# Nanobody mutations against a Vibrio breoganii protein

The target is an Arm DNA-binding domain-containing protein from Vibrio breoganii, or possibly one domain of it.

Target sequence: AHIRIRPNGRIQFDIHIFGVRFREGTKMMATPSNLNKAKAMLKRMNAEIDLGTFEYRDYFPKSKKVARFEQLQRAKKP

Starting nanobody, numbered sequentially along the chain: QVQLQESGGGLVQAGGSLRLSCAASGSSISGLFVGWYRQAPGKQREFVAISDDLVAYYAGSVKGRFTISRDNAKNTVYLQMNSLEPEDTAVYYCNVGYDGRDYWGQGTQVTVSA

The two are predicted to dock like this:
Amino acid sequence: AHIRIRPNGRIQFDIHIFGVRFREGTKMMATPSNLNKAKAMLKRMNAEIDLGTFEYRDYFPKSKKVARFEQLQRAKKP
Amino acid sequence: QVQLQESGGGLVQAGGSLRLSCAASGSSISGLFVGWYRQAPGKQREFVAISDDLVAYYAGSVKGRFTISRDNAKNTVYLQMNSLEPEDTAVYYCNVGYDGRDYWGQGTQVTVSA
């Protein structure tokens, strides 16, 4: 996963998992304190992705993309 | 507690260059994001460039023209501004994220004449 800054100055997370790219915008403006927070979140997310324990709902519970993520996640279980 | 002092602003003709400095005291900037913002009269303060020790981000309007850099031994962040345009005229602020808060400098005026 990676951090991008949108043209409007807001922080976005780019998450590539299950062969799909999830782009999740945030309300955080790109300030140093917000980027420090986003960096800490990104580190945890990447560790969870590597371990196979990442849950989109835990980070972005109100996102419309939760349903698609969980559908793809169920498709990967044996 | 962090204190920031900007310097290097001034009047320059379009196409010219300036180098801004942001000297930090009270804490090391190593491992922290430090950024530059600017505010023109009648406009909201806008993001210009932000970096930590590993990555740098730039606003689209300045990408390719401005370069953020740092010297951790001097506890200082720089903004090299090339190919300046009148639209770059603004007060430029540096800030640092420390202990969950943003600390701001007082700003330095950059004026670009046609």

Every structure and outcome here comes from a computer prediction, and none has been measured in an experiment.

## The CDR loops

Problem: Binder F33 lies against target P32, L35, N36 and K39, and both it and binder G97 make backbone hydrogen bonds to target N36. What do F33Y and G97D do?

Solution: The mutant is predicted to bind better and becomes the running best. Y33 hydrogen-bonds to target K39, which loses its salt bridge with binder D52. D97 rests on target P32 and S33 and hydrogen-bonds to N36. Both polar groups seem to suit this helix, though their contributions cannot be separated.

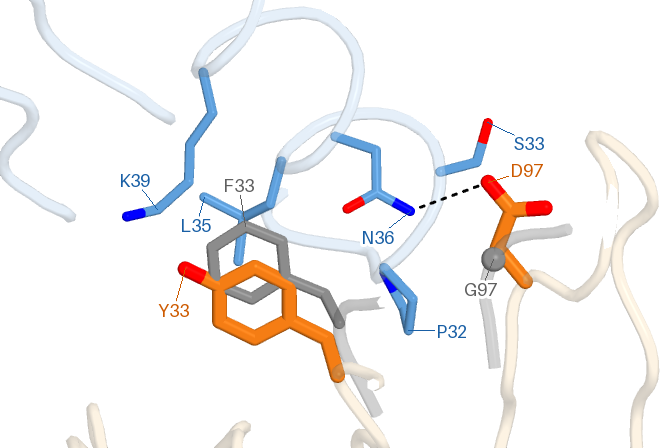
F33Y and G97D beside target P32, S33, L35, N36 and K39, with old side chains gray, new ones orange and target residues blue. In every panel, a dashed line is a polar contact in that particular model; a bond that most other predictions lack is treated as absent in the text.

Problem: Binder Y57 touches target I5, while binder D97 meets target P32, S33 and N36. How does a mutant with Y57Q and D97G fare?

Solution: It is predicted to bind far worse, and the running best stands. No reliable complex emerges. Losing both an aromatic ring and the aspartate's hydrogen bond is a plausible cause.

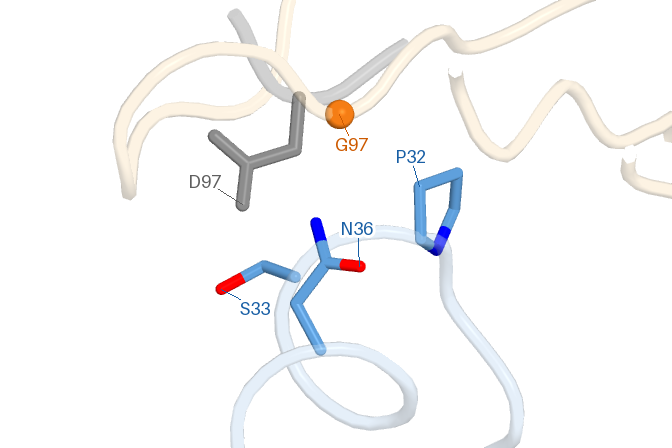
D97G overlaid on the earlier design's pose, with target P32, S33 and N36.

Problem: Binder I50 sits against target T31, P32 and L35, and binder Y57 against target I5. What follows from I50Q and Y57S?

Solution: These mutations are expected to reduce affinity sharply and are dropped. The binder's placement is uncertain, but polar side chains probably cover this largely nonpolar patch poorly.

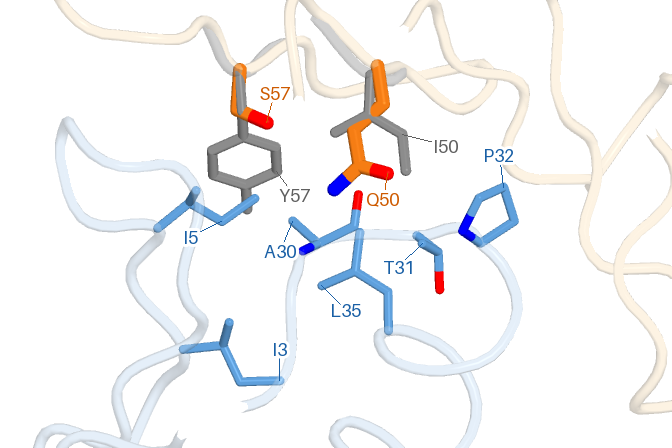
I50Q and Y57S overlaid on the earlier pose, near target I5, T31, P32 and L35.

Problem: Binder L54 has no consistent target partner, and binder Y57 leans on target I5. What is the effect of L54T with Y57W?

Solution: The pair is expected to enhance affinity and joins the running best. T54 has no steady partner either, and W57 stays on target I5. Binder Y37 gains packing against target A30, while binder Y33 loses its hydrogen bond to target K39. Tryptophan's broader ring may cover the isoleucine better, although T54 could contribute indirectly.

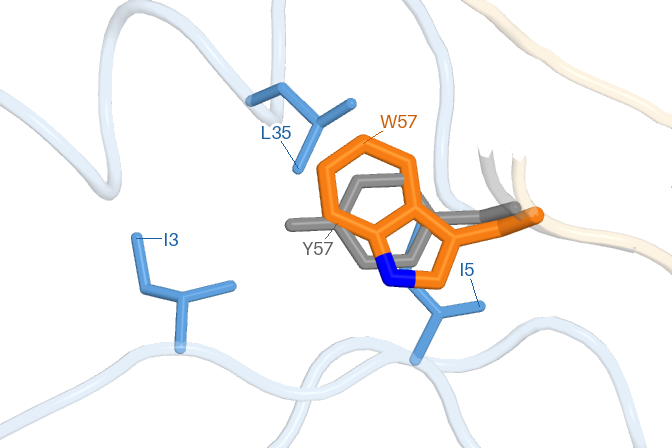
Y57W with target I3, I5 and L35.

Problem: Neither V55 nor R101 of the binder keeps steady contact with the target. What happens with V55E and R101V?

Solution: Predicted binding is much worse, so neither is kept. The mutant has no dependable placement, and the earlier contacts do not explain why.

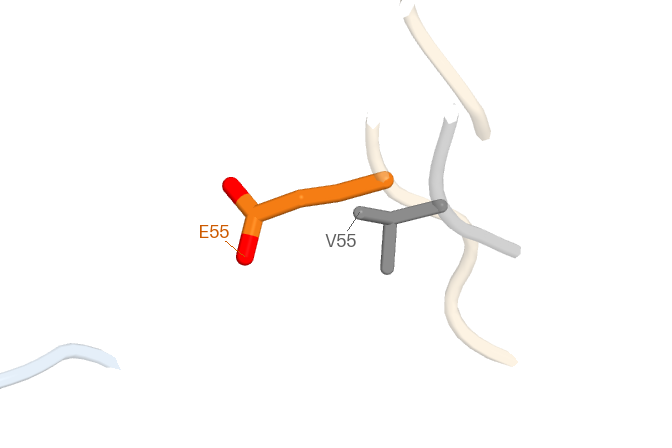
V55E, with no target residue close enough to draw.

## Around target P32 and S33

Problem: Binder D97 contacts target P32, S33 and N36, and binder D102 grazes target S33. How do D97S and D102F change things?

Solution: They are expected to reduce affinity greatly and are discarded. The complex cannot be modelled with confidence. Serine may be too short to reach target N36, and phenylalanine's ring offers no ordinary hydrogen bond to target S33.

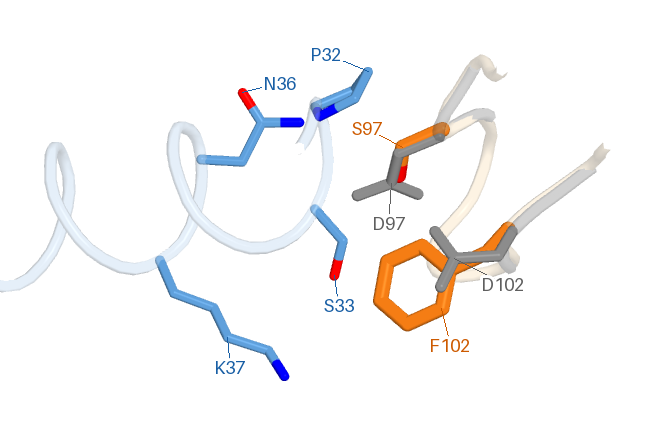
D97S and D102F overlaid on the earlier pose, with target P32, S33, N36 and K37.

Problem: Binder G35 lightly brushes target P32, and binder A56 has no regular target contact. What do G35A and A56I do together?

Solution: This mutant is predicted to bind far worse and is set aside. No clear binding arrangement appears. Added bulk might disturb the nanobody's own packing, but the contacts do not show which mutation is responsible.

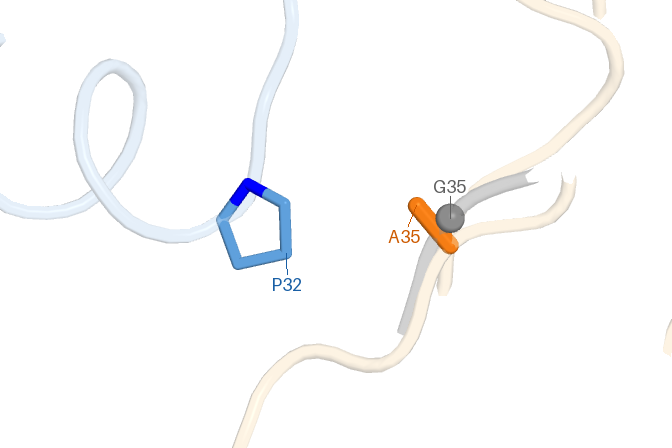
G35A beside target P32.

Problem: Binder V55 lacks a steady target partner, while binder N95 rests on target P32. What comes of V55E with N95I?

Solution: The mutant is predicted to bind worse, leaving the running best unchanged. E55 forms a salt bridge with target K39, I95 meets target T31 and P32, and binder D102 gains hydrogen bonds. Binder Y37 and F47, however, lose target M29. The contacts do not settle the cause, though both mutants carrying E55 fall behind.

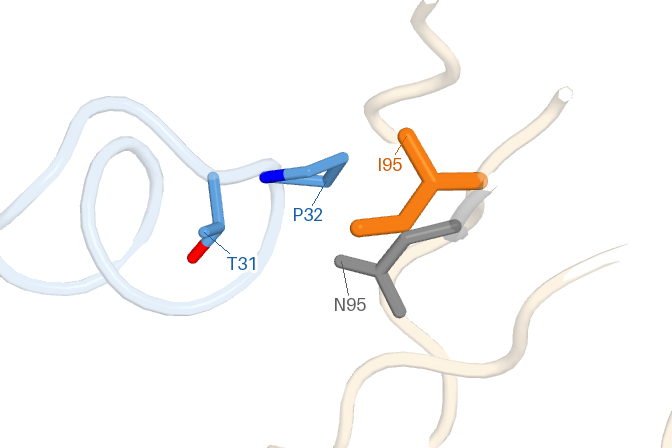
N95I with target T31 and P32.

Problem: Binder Y33 covers target P32, L35 and K39, and binder N95 touches the same proline. How does Y33S with N95I fare?

Solution: The pair is expected to reduce affinity and is not kept. S33 hydrogen-bonds to target N36 and, like I95, touches target P32, but it no longer covers L35 or K39. Binder D52 regains its salt bridge, while binder G60 loses a backbone hydrogen bond with target P7. The new polar contacts apparently cannot replace the ring's packing.

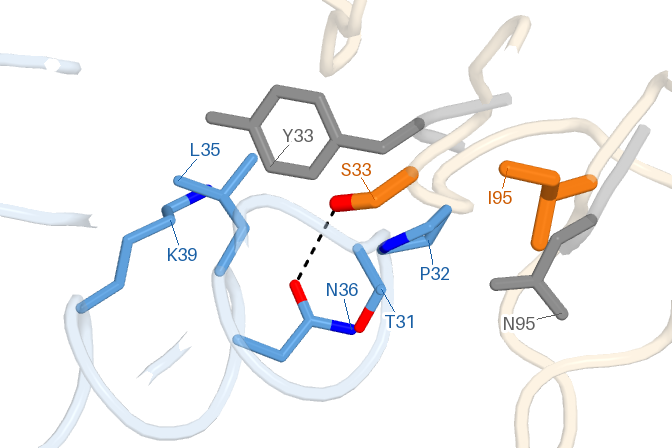
Y33S and N95I with target T31, P32, L35, N36 and K39.

Problem: Binder Y33 spans target P32, L35 and K39, and binder W57 lies on target I5. What results from Y33E and W57M?

Solution: Affinity is expected to drop steeply, and the running best holds. There is no trustworthy pose to inspect. Glutamate could in principle pair with target K39, but removing two aromatic rings probably costs too much nonpolar contact.

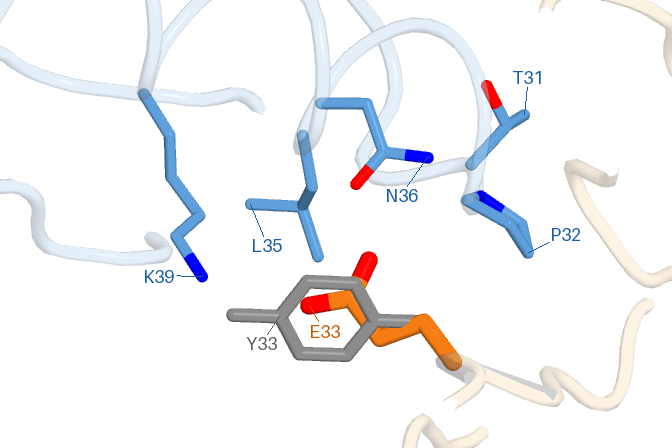
Y33E overlaid on the earlier pose, near target P32, L35, N36 and K39.

Problem: Binder G35 only just reaches target P32, while binder D97 engages target P32, S33 and N36. What do G35A and D97G do?

Solution: The mutant is predicted to bind much worse and is dropped. A35 packs against target P32, but G97 merely skims it and loses target S33 and N36. Binder Y37 and F47 also give up some packing. The added methyl group seems unable to offset the missing aspartate.

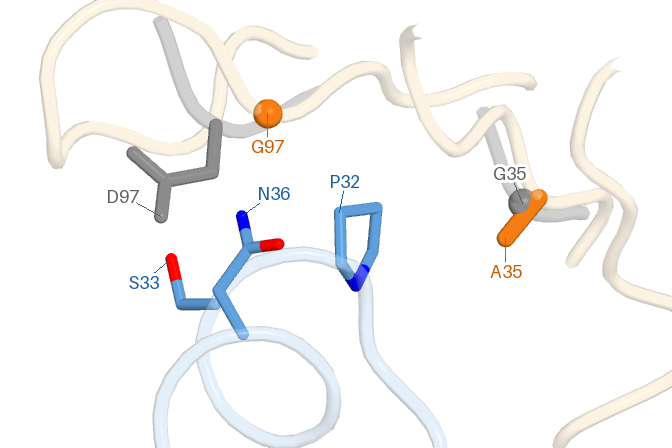
D97G and G35A with target P32, S33 and N36.

Problem: Binder D97 lies on target P32 and S33 and hydrogen-bonds to N36, and binder D102 brushes target S33. What about D97S with D102R?

Solution: A large reduction in affinity is expected, so both are left behind. S97 retains the packing but lacks the bond to target N36, and R102 still only brushes target S33. Binder Y37 and F47 lose some packing too. The missing hydrogen bond is a likely cause, though the charge reversal may also matter.

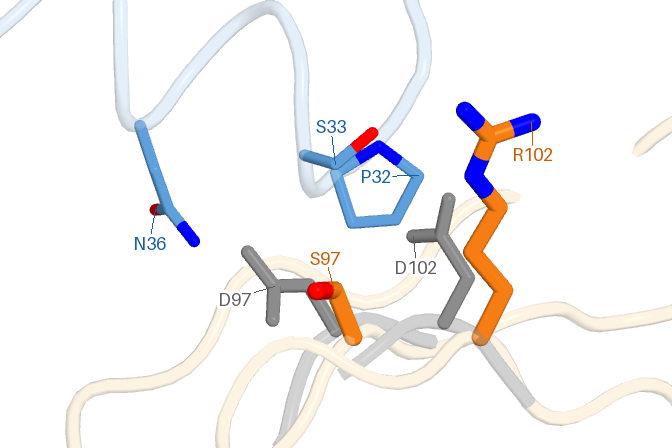
D97S and D102R with target P32, S33 and N36.

## The surface from target I5 to L35

Problem: Binder I50 contacts target T31, P32 and L35, and binder V96 has marginal contact with that proline. How do I50A and V96Y affect binding?

Solution: They are expected to reduce affinity severely and are not carried forward. The binder finds no convincing position. Alanine may leave a hollow, and the bulky tyrosine may disturb the base of CDR3.

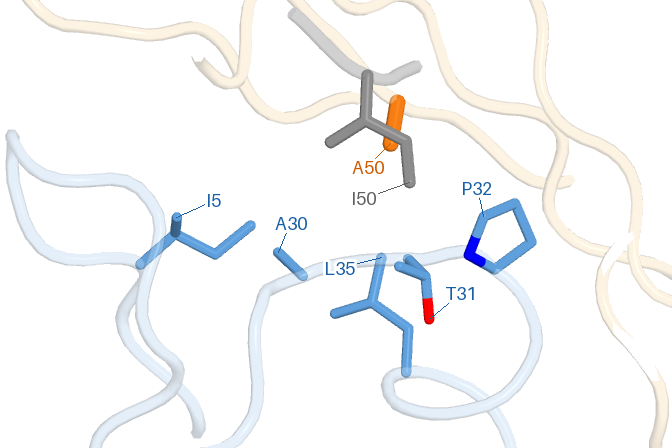
I50A with target I5, A30, T31, P32 and L35.

Problem: Binder G35 grazes target P32, and binder A59 grazes target P7. What happens with G35F and A59M?

Solution: This mutant is predicted to bind far worse, and the running best stays. Its pose is unresolved. A phenyl ring may be too large for the space beside target P32, and methionine may crowd the target's P7 loop.

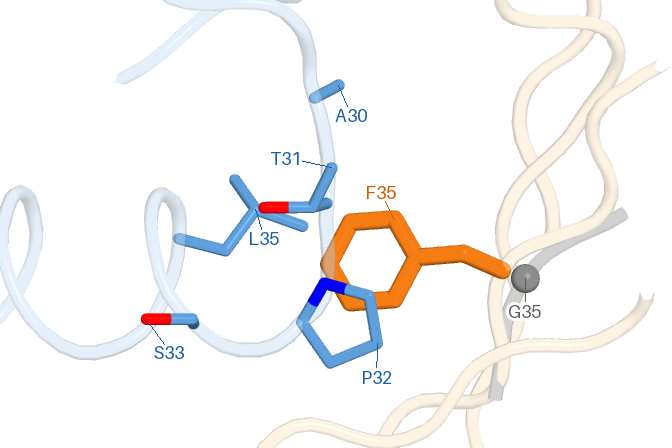
G35F overlaid on the earlier pose, with target A30, T31, P32, S33 and L35.

Problem: Binder Y33 and I50 share target P32 and L35, and they also touch target K39 and T31, respectively. What follows from Y33R and I50V?

Solution: Binding is predicted to be much worse, so neither is adopted. No reliable arrangement is found. Arginine may be repelled by target K39, while the shorter valine may loosen the nonpolar packing.

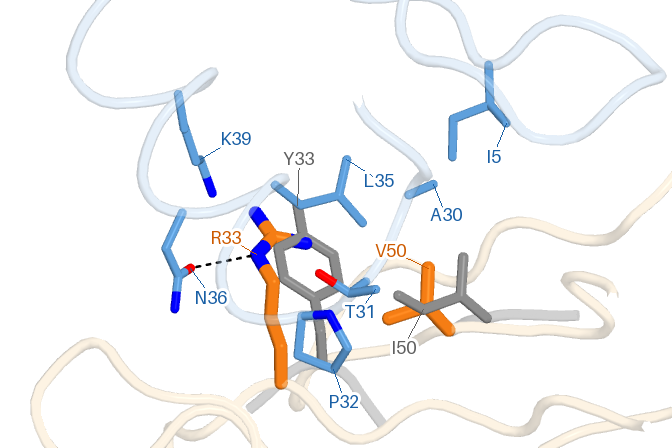
Y33R and I50V near target T31, P32, L35 and K39.

Problem: Binder Y33 rests on target P32, L35 and K39, and binder N95 on target P32. How does Y33W with N95R fare?

Solution: The pair is expected to reduce affinity greatly and is discarded. The binder shifts, with W33 touching target P32 and L35 and bonding to N36, and R95 scarcely reaching target A30. Binder D52 and T54 engage target K39, but binder Y37 loses target M29 and A30. The long, charged arginine probably fits poorly against the proline, though tryptophan may also drive the shift.

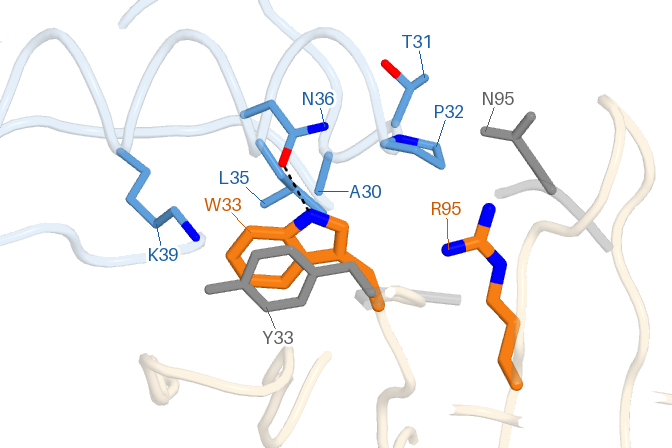
Y33W and N95R near target A30, P32, L35, N36 and K39.

Problem: Binder G35 skims target P32, and binder N95 sits against it. What is the effect of G35A with N95I?

Solution: The mutant is predicted to bind better and becomes the running best. A35 and I95 both pack against target P32. Binder I50 gains target A30 and binder D102 hydrogen-bonds to target T31 and the S33 backbone, while binder Y37 and F47 lose target M29. The two nonpolar side chains plausibly enclose the proline more snugly. Each also appears in mutants that fall behind, so the accompanying mutation seems to matter.

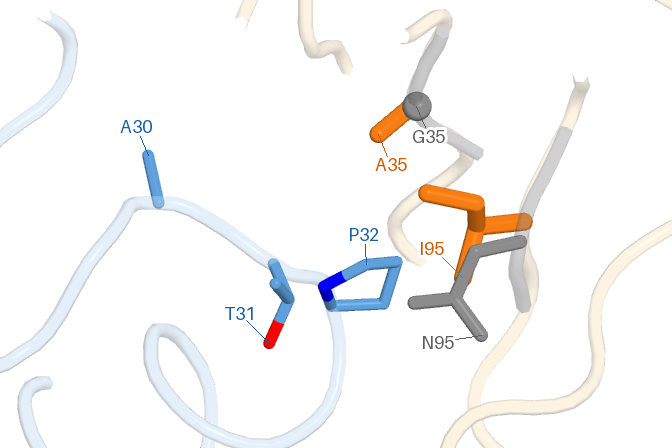
N95I and G35A with target A30, T31 and P32.

Problem: Binder A35 contacts target P32, and binder W57 now spans target I5 and L35. What do A35G and W57H do?

Solution: They are expected to reduce affinity sharply, and the running best is retained. G35 hardly reaches target P32, and H57 keeps target I5 but loses L35. Binder G60 loses its bond with target P7, although the salt bridge from binder D52 to target K39 returns. The smaller side chains likely leave nonpolar surface uncovered.

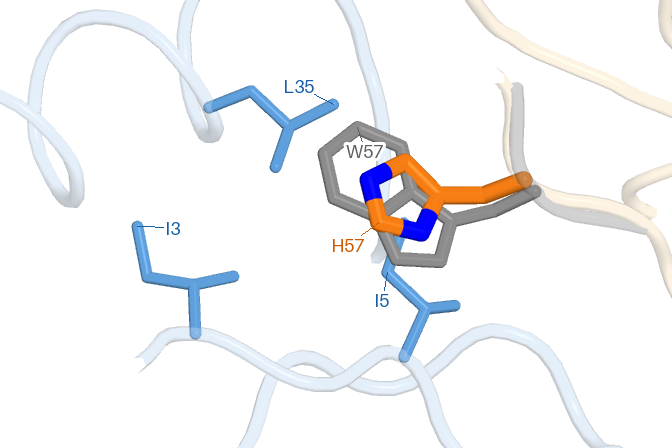
W57H with target I3, I5 and L35.

## The whole interface

The overall best design carries F33Y, G35A, L54T, Y57W, N95I and G97D. It is predicted to bind far better than the starting nanobody, and its interface is modelled with moderate confidence.

Final sequence: QVQLQESGGGLVQAGGSLRLSCAASGSSISGLYVAWYRQAPGKQREFVAISDDTVAWYAGSVKGRFTISRDNAKNTVYLQMNSLEPEDTAVYYCIVDYDGRDYWGQGTQVTVSA

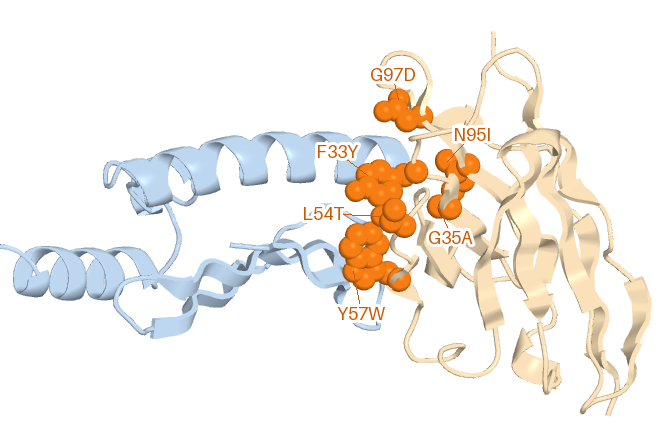
The final complex, with the target pale blue, the binder pale orange and side chains that differ from the start as orange spheres.

The predictions favor a close nonpolar fit around target P32, supplied by binder Y33, A35, I50 and I95. That suggests tyrosine at 33, isoleucine at 50, and a small alanine at 35 paired with isoleucine at 95. Binder position 57 favors a large aromatic ring over target I5 and L35.

At the polar edge, the predictions favor binder D97 bonding to target N36 and binder D102 bonding to target T31 and S33. The framework also takes part: binder Y37 bonds to the backbone of target A30, binder F47 covers target I5, G9 and A30, and binder G60 makes a backbone bond with target P7.

The predictions argue against shrinking binder I50 or W57, replacing D97, putting small or charged residues at 33, or crowding the target's proline with phenylalanine at 35 or arginine at 95. A salt bridge to target K39 does not rescue any mutant that gains one. Because the mutations all come in pairs, each preference at a single position remains an inference.